# Fitting an antibody Fv to a DUF5678 domain-containing protein

The site on this bacterial DUF5678 domain-containing protein poses a mixed chemical problem. Valines, leucines, prolines and a tryptophan lie among charged side chains and exposed backbone, so a binder has to cover greasy surface without stranding polar groups away from water.

Target sequence: MEEISKEKLSLKEFEKKPDGSWVCVQNADLMTKSGKVIRVLPGTVFRKGCPLWGCEVAEALDEVSAVQ

Starting Fv: VH: EVQLVQSGAEVKKPGSSVKVSCKASGGTSNNYLYSWVRQAPGQGLEWMGVILQSRQTTNYAQKFQGRVTITADESTSTAYMELSSLRSEDTAVYYCARINILADEGPSWGQGTLVTVSS VL: NFMLTQPHSVSESPGKTVTISCTRSSGYDFNGNVQWYQQRPGSAPTTVIYEASNRPSGVPDRFSGSIDSSSNSASLTISGLKTEDEADYYCQSIDNEPYARVFGGGTKLTVL

In silico complex, binder last:
Amino acid sequence: MEEISKEKLSLKEFEKKPDGSWVCVQNADLMTKSGKVIRVLPGTVFRKGCPLWGCEVAEALDEVSAVQ
Amino acid sequence: EVQLVQSGAEVKKPGSSVKVSCKASGGTSNNYLYSWVRQAPGQGLEWMGVILQSRQTTNYAQKFQGRVTITADESTSTAYMELSSLRSEDTAVYYCARINILADEGPSWGQGTLVTVSS
Amino acid sequence: NFMLTQPHSVSESPGKTVTISCTRSSGYDFNGNVQWYQQRPGSAPTTVIYEASNRPSGVPDRFSGSIDSSSNSASLTISGLKTEDEADYYCQSIDNEPYARVFGGGTKLTVL
């Protein structure tokens, strides 16, 4: 399981839906802690408990959004 | 109910360009993602690219990068796809599809536009 | 090389159940990023499943979608088959690489 580098994660490219999932609303680059860059397209959905590209993206987005 | 109405069939010569329109007859959101998909005779569906209307953000399939331009005009609720440097293998039916990416809905499809490229 | 693999064709009798598979070539799961489209001959595609398991308004509840992470596959299941279900069916998802949405090759469903 790859981990997302949360310190480089920006929220402006994502929107949280009422059901708790996230959707990409702008071209976004996700960086893993190993330095891999994963490009995400508008319309891509991230559900909790369901990794994408081996990463728990929804969980990372929840953590970053909670700091606000 | 959303209806997507595409422009009419076109016959083009190799080396020219085509611009297909896709007009939505409903919807008031600014979070529409328009996709363009084509289907060559007897073949499957092939994704060409997308535009997110509100951000004017585009992504193109690598195969079409440099030849395709997708635009959207919010004021007319119309998306466009222009394909340049046409070849005979670009003969296909071109479809648009639309989704509100923040709503609980699936894509709606246009009726398709036949583009024939012949010498 | 990301691919979505579907059986080329499937057939089944009216009233029975058919399942059409859509298998990713890579090891990552779909994370709900699967759509299923129906295309009848001479017609535009229509959406029968979005976000893996959701049905658009007007699609009968005999259409269902699921994901099996252990086999890295998504499935469209059609129960109570009717002759009107005879069509081509395409899955669509996202590429493991950063730039593409990909369709499966399509499955021709014949109702005999």
């Amino acid at each position: 399981m790859e981990e997302i580098s949360k310190e480089k994660l920006s929220l402006k490219e994502f929107e949280k839906k009422p059901d708790g999932s996230w959707v990409c609303v702008q071209n976004a680059d996700l960086m893993t802690k190993s330095g891999k860059v994963i490009r995400v397209l508008p319309g891509t959905v991230f559900r909790k408990g369901c990794p994408l590209w081996g990463c728990e993206v929804a969980e990372a987005l929840d953590e970053v959004s909670a700091v606000q | 109910e959303v209806q997507l109405v595409q422009s009419g069939a076109e016959v083009k010569k190799p080396g020219s360009s085509v611009k297909v329109s896709c007009k939505a007859s409903g919807g008031t959101s600014n979070n529409y993602l328009y996709s363009w998909v084509r289907q060559a005779p007897g073949q499957g569906l092939e994704w060409m690219g997308v535009i997110l209307q509100s951000r004017q953000t585009t992504n193109y399939a690598q195969k079409f990068q440099g030849r395709v331009t997708i635009t959207a005009d919010e004021s007319t609720s119309t998306a466009y796809m222009e394909l340049s440097s046409l070849r005979s293998e670009d003969t296909a039916v071109y479809y648009c599809a639309r989704i509100n990416i923040l709503a609980d809905e699936g894509p709606s499809w246009g009726q398709g536009t036949l583009v024939t490229v012949s010498s | 090389n990301f691919m979505l693999t579907q059986p080329h064709s499937v057939s089944e009798s009216p009233g029975k159940t058919v399942t059409i598979s859509c298998t990713r070539s890579s090891g990552y799961d779909f994370n709900g990023n699967v759509q299923w489209y129906q295309q009848r001959p001479g017609s535009a595609p229509t959406t029968v499943i979005y976000e893996a398991s959701n049905r658009p308004s007007g699609v009968p509840d005999r259409f269902s979608g699921s994901i099996d992470s252990s086999s890295n596959s998504a499935s469209l299941t059609i129960s109570g088959l009717k002759t009107e279900d005879e069509a081509d069916y395409y899955c669509q998802s996202i590429d493991n690489e950063p730039y593409a949405r990909v369709f499966g090759g399509g499955t021709k469903l014949t109702v005999l």

All structures and outcomes were computed from modelled interfaces, and none was measured. Numbering is sequential along each chain; binder residues carry VH or VL, and unmarked residues are the target's. Each trial was compared with the parent, the best design up to that point.

## Trial 1: valine in place of VL Gly32

The glycine only grazed target Arg47. With valine there, predicted binding went up, and this variant became the parent. Valine rested against Val45, Arg47 and Cys50, probably filling space that glycine had left empty.

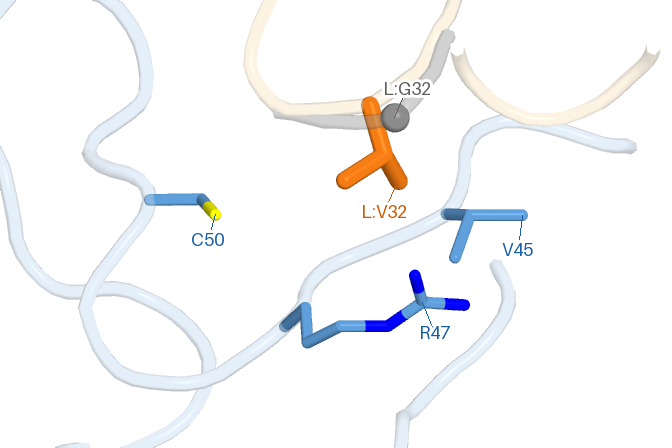
Valine (orange) in place of VL Gly32 (gray), with target Val45, Arg47 and Cys50 (blue). Throughout, dashed lines are the polar contacts of just the one model drawn; only those that persist from model to model count as bonds in the text.

## Trial 2: isoleucine in place of VL Asp29, lysine in place of VL Glu51

The aspartate hydrogen-bonded to the Gly54 backbone, while the glutamate touched Val45 and formed salt bridges with Lys17 and Arg47. The computed verdict was detrimental, so the parent stayed. Isoleucine found no lasting contact, and lysine paired with Asp19 but sat near positive Lys17. Repulsion or the lost hydrogen bond could have been responsible.

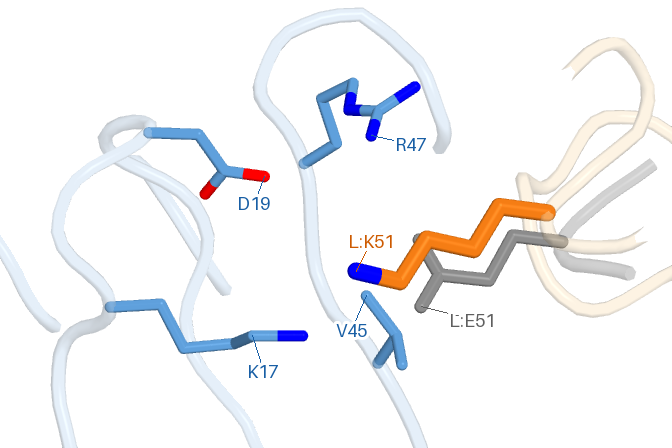
Lysine in place of VL Glu51, with target Lys17, Asp19, Val45 and Arg47.

## Trial 3: glycine in place of VL Asn31

The asparagine touched Cys50 and Leu52 and hydrogen-bonded to the Cys50 backbone. Carrying glycine, the binder was predicted to bind better and became the parent. Glycine merely brushed Cys50, Pro51 and Leu52, so contacts did not explain the gain. Its backbone freedom may have relaxed the loop.

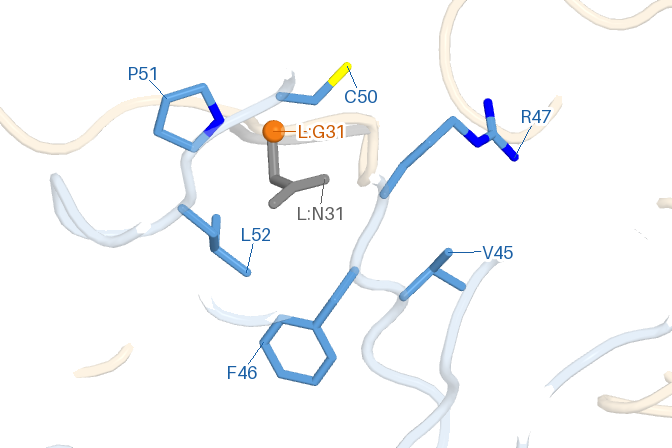
Glycine in place of VL Asn31, with target Cys50, Pro51 and Leu52.

## Trial 4: tryptophan in place of VL Asn96

The asparagine, in CDR-L3, lay against Trp53. With tryptophan, the binder was expected to bind much as before, and the parent stayed. The larger ring also touched only Trp53, apparently adding little useful packing.

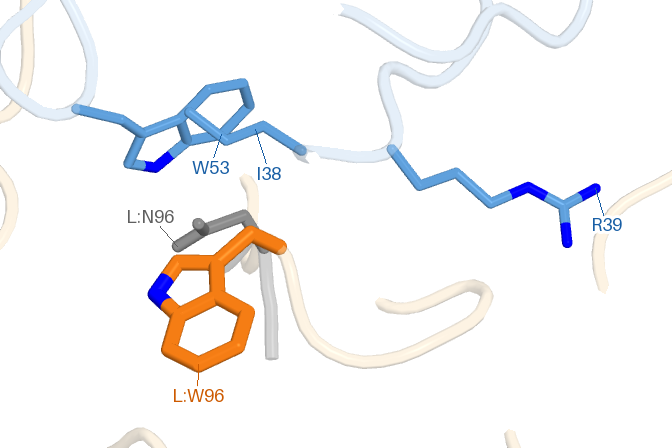
Tryptophan in place of VL Asn96, with target Ile38, Arg39 and Trp53.

## Trial 5: glutamine in place of VL Val32

The valine contacted Val45, Arg47 and Cys50. After the edit, the binder showed a loss in predicted affinity and was set aside. Glutamine kept only Cys50, suggesting that this niche suited a compact nonpolar side chain better than a long polar one.

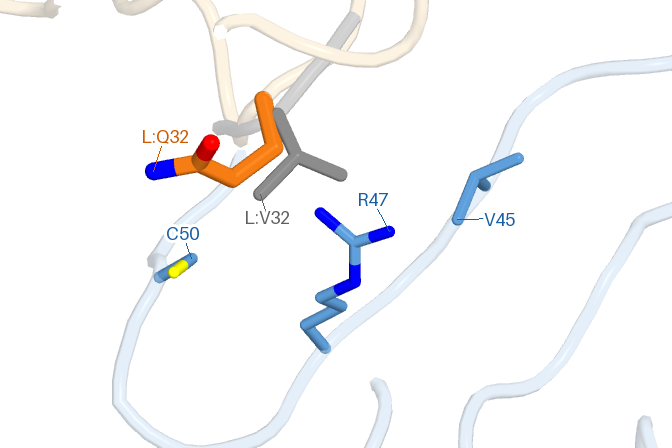
Glutamine in place of VL Val32, with target Val45, Arg47 and Cys50.

## Trial 6: glycine in place of VL Tyr28, asparagine in place of VL Ile94

The tyrosine touched Trp53 and hydrogen-bonded to Lys36; the isoleucine lay against Thr44 and Leu52. Prediction marked this as probably a better binder, and both edits were carried forward.

Glycine only skimmed Trp53, while asparagine touched Leu41 and hydrogen-bonded to Thr44. Elsewhere, VH Trp47 reached Leu41, and VL Asn96 formed a backbone-to-backbone hydrogen bond with Arg39. The loops may have settled into a better fit, though neither edit could be credited alone.

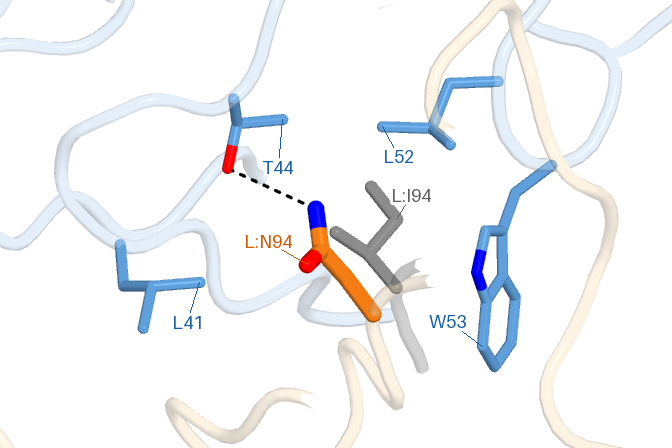
Asparagine in place of VL Ile94, with target Leu41, Thr44, Leu52 and Trp53.

## Trial 7: tyrosine in place of VL Glu51

The glutamate still bridged Lys17 and Arg47 and touched Val45. When tyrosine replaced it, predicted binding stayed about level, and the parent was retained. Tyrosine kept Val45 and hydrogen-bonded to the Gly43 backbone, while the VH Ala103 backbone bonded to Lys17. These bonds may have offset the lost salt bridges.

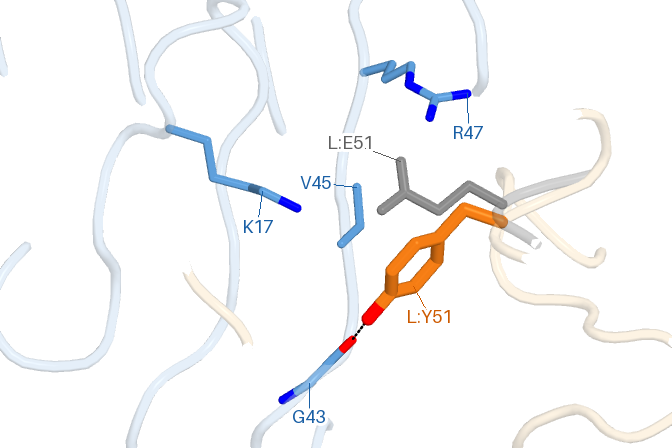
Tyrosine in place of VL Glu51, with target Lys17, Gly43, Val45 and Arg47.

## Trial 8: threonine in place of VL Asn96

In this parent, the asparagine touched Ile38 and Trp53 and bonded to the Arg39 backbone through both its backbone and its side chain. The edit was computed to be detrimental and was dropped. Threonine added a Leu52 contact and a hydrogen bond to Trp53 but lost the side-chain bond to Arg39. That bond, absent from the parent in which tryptophan was tolerated, may have outweighed the additions.

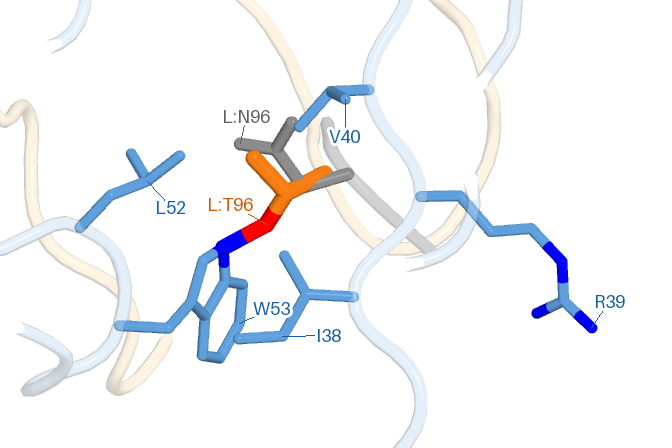
Threonine in place of VL Asn96, with target Ile38, Arg39, Leu52 and Trp53.

## Trial 9: phenylalanine in place of VH Ile101, isoleucine in place of VL Phe30

VH Ile101 lightly touched Lys17, Val23, Cys24, Val25 and Gly43, and VL Phe30 grazed Leu52. Carrying both edits, the binder was predicted to bind far worse, so neither was kept. The new ring pressed on Val23, Val25, Pro42 and Gly43, but VH Leu52 lost Val25, and the new isoleucine made no stable contact. The ring may have crowded its neighbours, or CDR-L1 may have lost internal support.

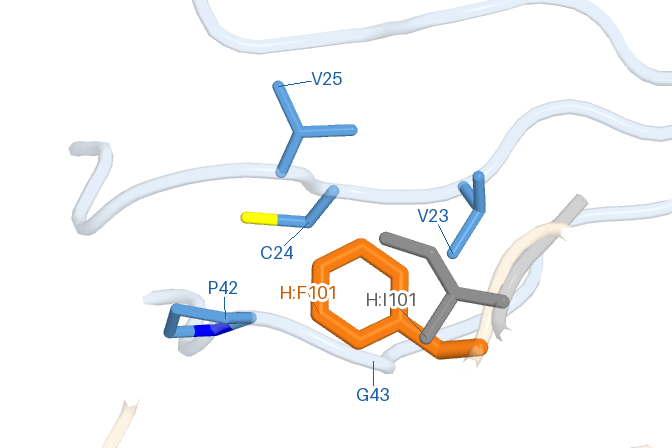
Phenylalanine in place of VH Ile101, with target Val23, Val25, Pro42 and Gly43.

## Trial 10: tryptophan in place of VL Arg101

The arginine leaned on Leu41. With tryptophan, the binder was expected to bind far less avidly, and the parent stayed. Tryptophan held no consistent target contact, VH Trp47 lost Leu41, and VH Arg55 lost its bonds to Lys12 and Glu15. A rigid ring here may have shifted how VH met the target.

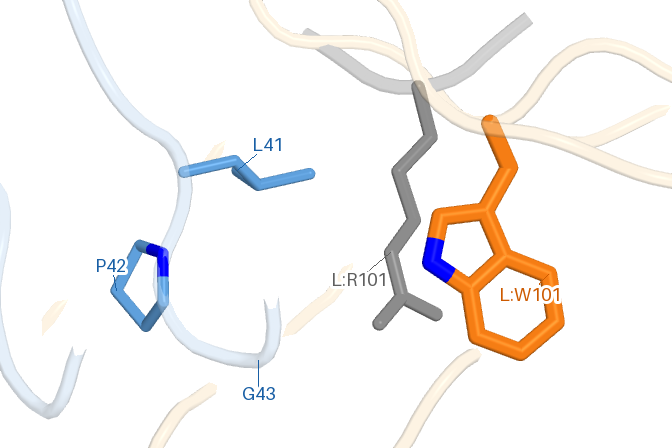
Tryptophan in place of VL Arg101, with target Leu41, Pro42 and Gly43.

## Trial 11: arginine in place of VL Asn94

The asparagine touched Leu41 and hydrogen-bonded to Thr44. The edit brought a large loss in modelled affinity and was discarded. Arginine touched Gly43 and Thr44 and bonded to the Gly43 backbone, but VH Leu33 lost Pro42, and VL Asn96 lost its backbone pairing with Arg39. Arginine was probably too long for this space.

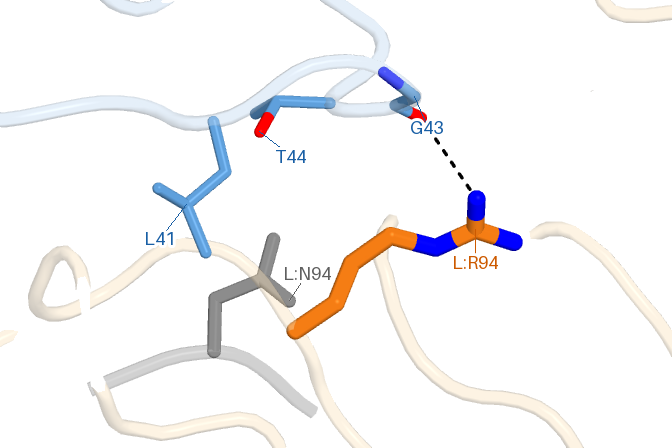
Arginine in place of VL Asn94, with target Leu41, Gly43 and Thr44.

## Trial 12: lysine in place of VL Tyr99

The tyrosine spanned Asn27, Arg39, Val40 and Leu41 and hydrogen-bonded to target Asp29. The prediction was for a probably worse binder, and the parent stayed. Lysine touched only Arg39 and Val40, likely sacrificing the ring's broad coverage while bringing two positive charges together.

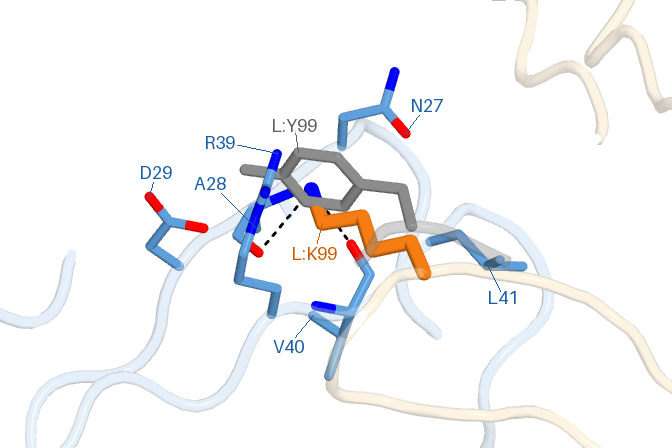
Lysine in place of VL Tyr99, with target Asn27, Asp29, Arg39, Val40 and Leu41.

## Trial 13: isoleucine in place of VL Glu97

The glutamate touched Trp53, and its backbone hydrogen-bonded to Arg39. With isoleucine, predicted binding went down sharply, and the edit was dropped. The Trp53 contact survived, but this position and VL Asn96 both lost their bonds to Arg39. Branching close to the backbone may have distorted the loop.

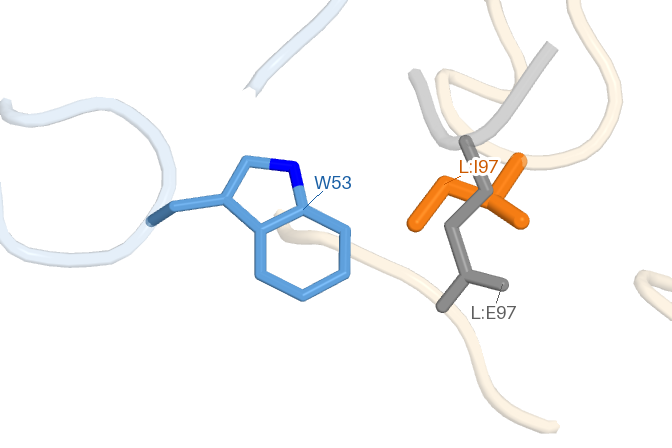
Isoleucine in place of VL Glu97, with target Trp53.

## Trial 14: glycine in place of VH Asn59

The asparagine, in CDR-H2, hydrogen-bonded to Asn27 and touched Leu41. The computed effect was detrimental, leaving the parent unchanged. Glycine kept neither contact, and VH Leu52 lost Pro42, suggesting that the amide had helped anchor this loop.

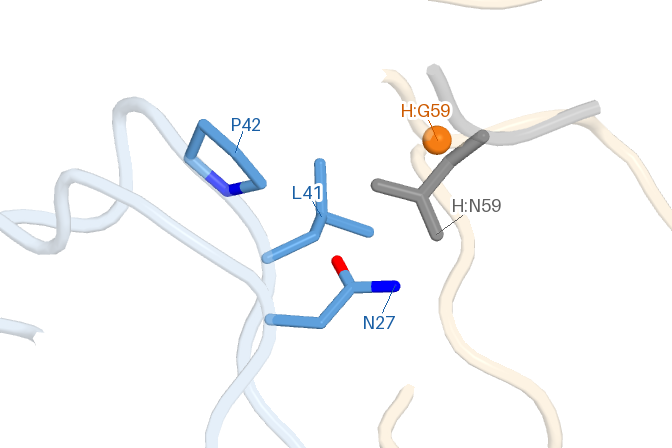
Glycine in place of VH Asn59, with target Asn27, Leu41 and Pro42.

## Trial 15: glutamate in place of VL Tyr99

The tyrosine covered Asn27 and Arg39 through Leu41 and bonded to target Asp29. Carrying glutamate, the binder was predicted to bind worse and was set aside. Glutamate touched Arg39 and Leu41 but placed its negative charge near target Asp29. Since both charges fared worse here, losing tyrosine's ring and hydroxyl was the likely common cause.

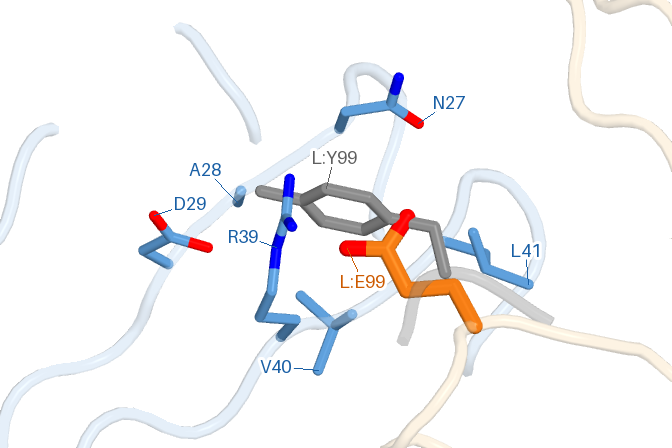
Glutamate in place of VL Tyr99, with target Asp29, Arg39 and Leu41.

## Trial 16: tryptophan in place of both VH Ile101 and VL Gly27

The isoleucine skimmed Lys17, Val23 through Val25 and Gly43, and the glycine brushed Trp53. With both edits, the binder was expected to bind far less avidly, and the parent stayed. VH Trp101 bonded to Glu15 and touched Val23 and Val25, whereas VL Trp27 hardly reached Trp53. VH Arg55 lost Val25, and VL Asn96 lost its backbone pairing with Arg39. Either ring could have disturbed the fit.

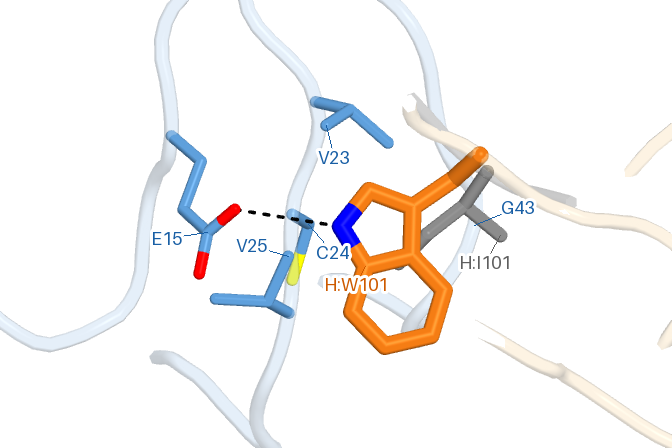
Tryptophan in place of VH Ile101, with target Glu15, Val23 and Val25.

## The final design and what the target wants

The best design came from trial 6 and was predicted to bind far better than the start. It carried glycine in place of VL Tyr28 and VL Asn31, valine in place of VL Gly32, and asparagine in place of VL Ile94.

Final sequence: VH: EVQLVQSGAEVKKPGSSVKVSCKASGGTSNNYLYSWVRQAPGQGLEWMGVILQSRQTTNYAQKFQGRVTITADESTSTAYMELSSLRSEDTAVYYCARINILADEGPSWGQGTLVTVSS VL: NFMLTQPHSVSESPGKTVTISCTRSSGGDFGVNVQWYQQRPGSAPTTVIYEASNRPSGVPDRFSGSIDSSSNSASLTISGLKTEDEADYYCQSNDNEPYARVFGGGTKLTVL

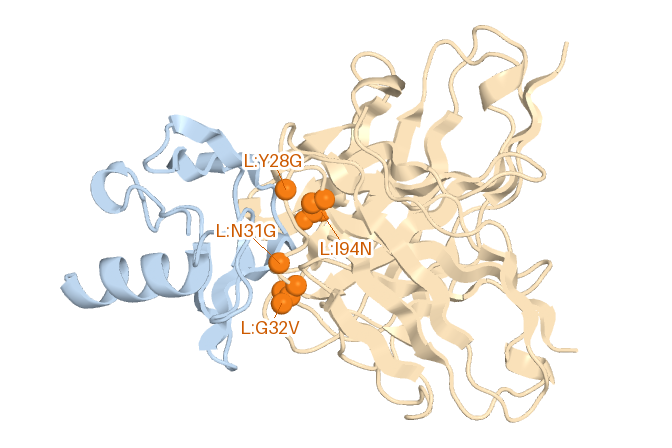
The final complex, with the target pale blue, the binder pale orange and side chains that differ from the start as orange spheres.

The predictions favored a CDR-L3 fitted closely along target Arg39 through Thr44. That meant short amides at VL Asn94 and VL Asn96 for hydrogen bonding, an aromatic ring at VL Tyr99 for coverage, and the flexible VL Glu97 and VL Arg101 over the hydrophobic replacements tried.

In CDR-L1, they favored compact, nonpolar VL Val32 against Val45, Arg47 and Cys50, with glycine just before it. VL position 51 accepted glutamate or tyrosine. On the VH side, they favored the amide of VH Asn59 facing Asn27, while VH Leu33, VH Trp47 and VH Leu52 covered the nonpolar patch of Val25, Leu41 and Pro42.

The predictions argued against charge at VL position 99, arginine at VL position 94, and branching near the backbone at VL positions 96 and 97. Large rings at VH position 101 were also suspect, though tried only alongside other edits. New local contacts seldom paid off when the hydrogen bonds to Arg39 or the packing around Leu41 gave way.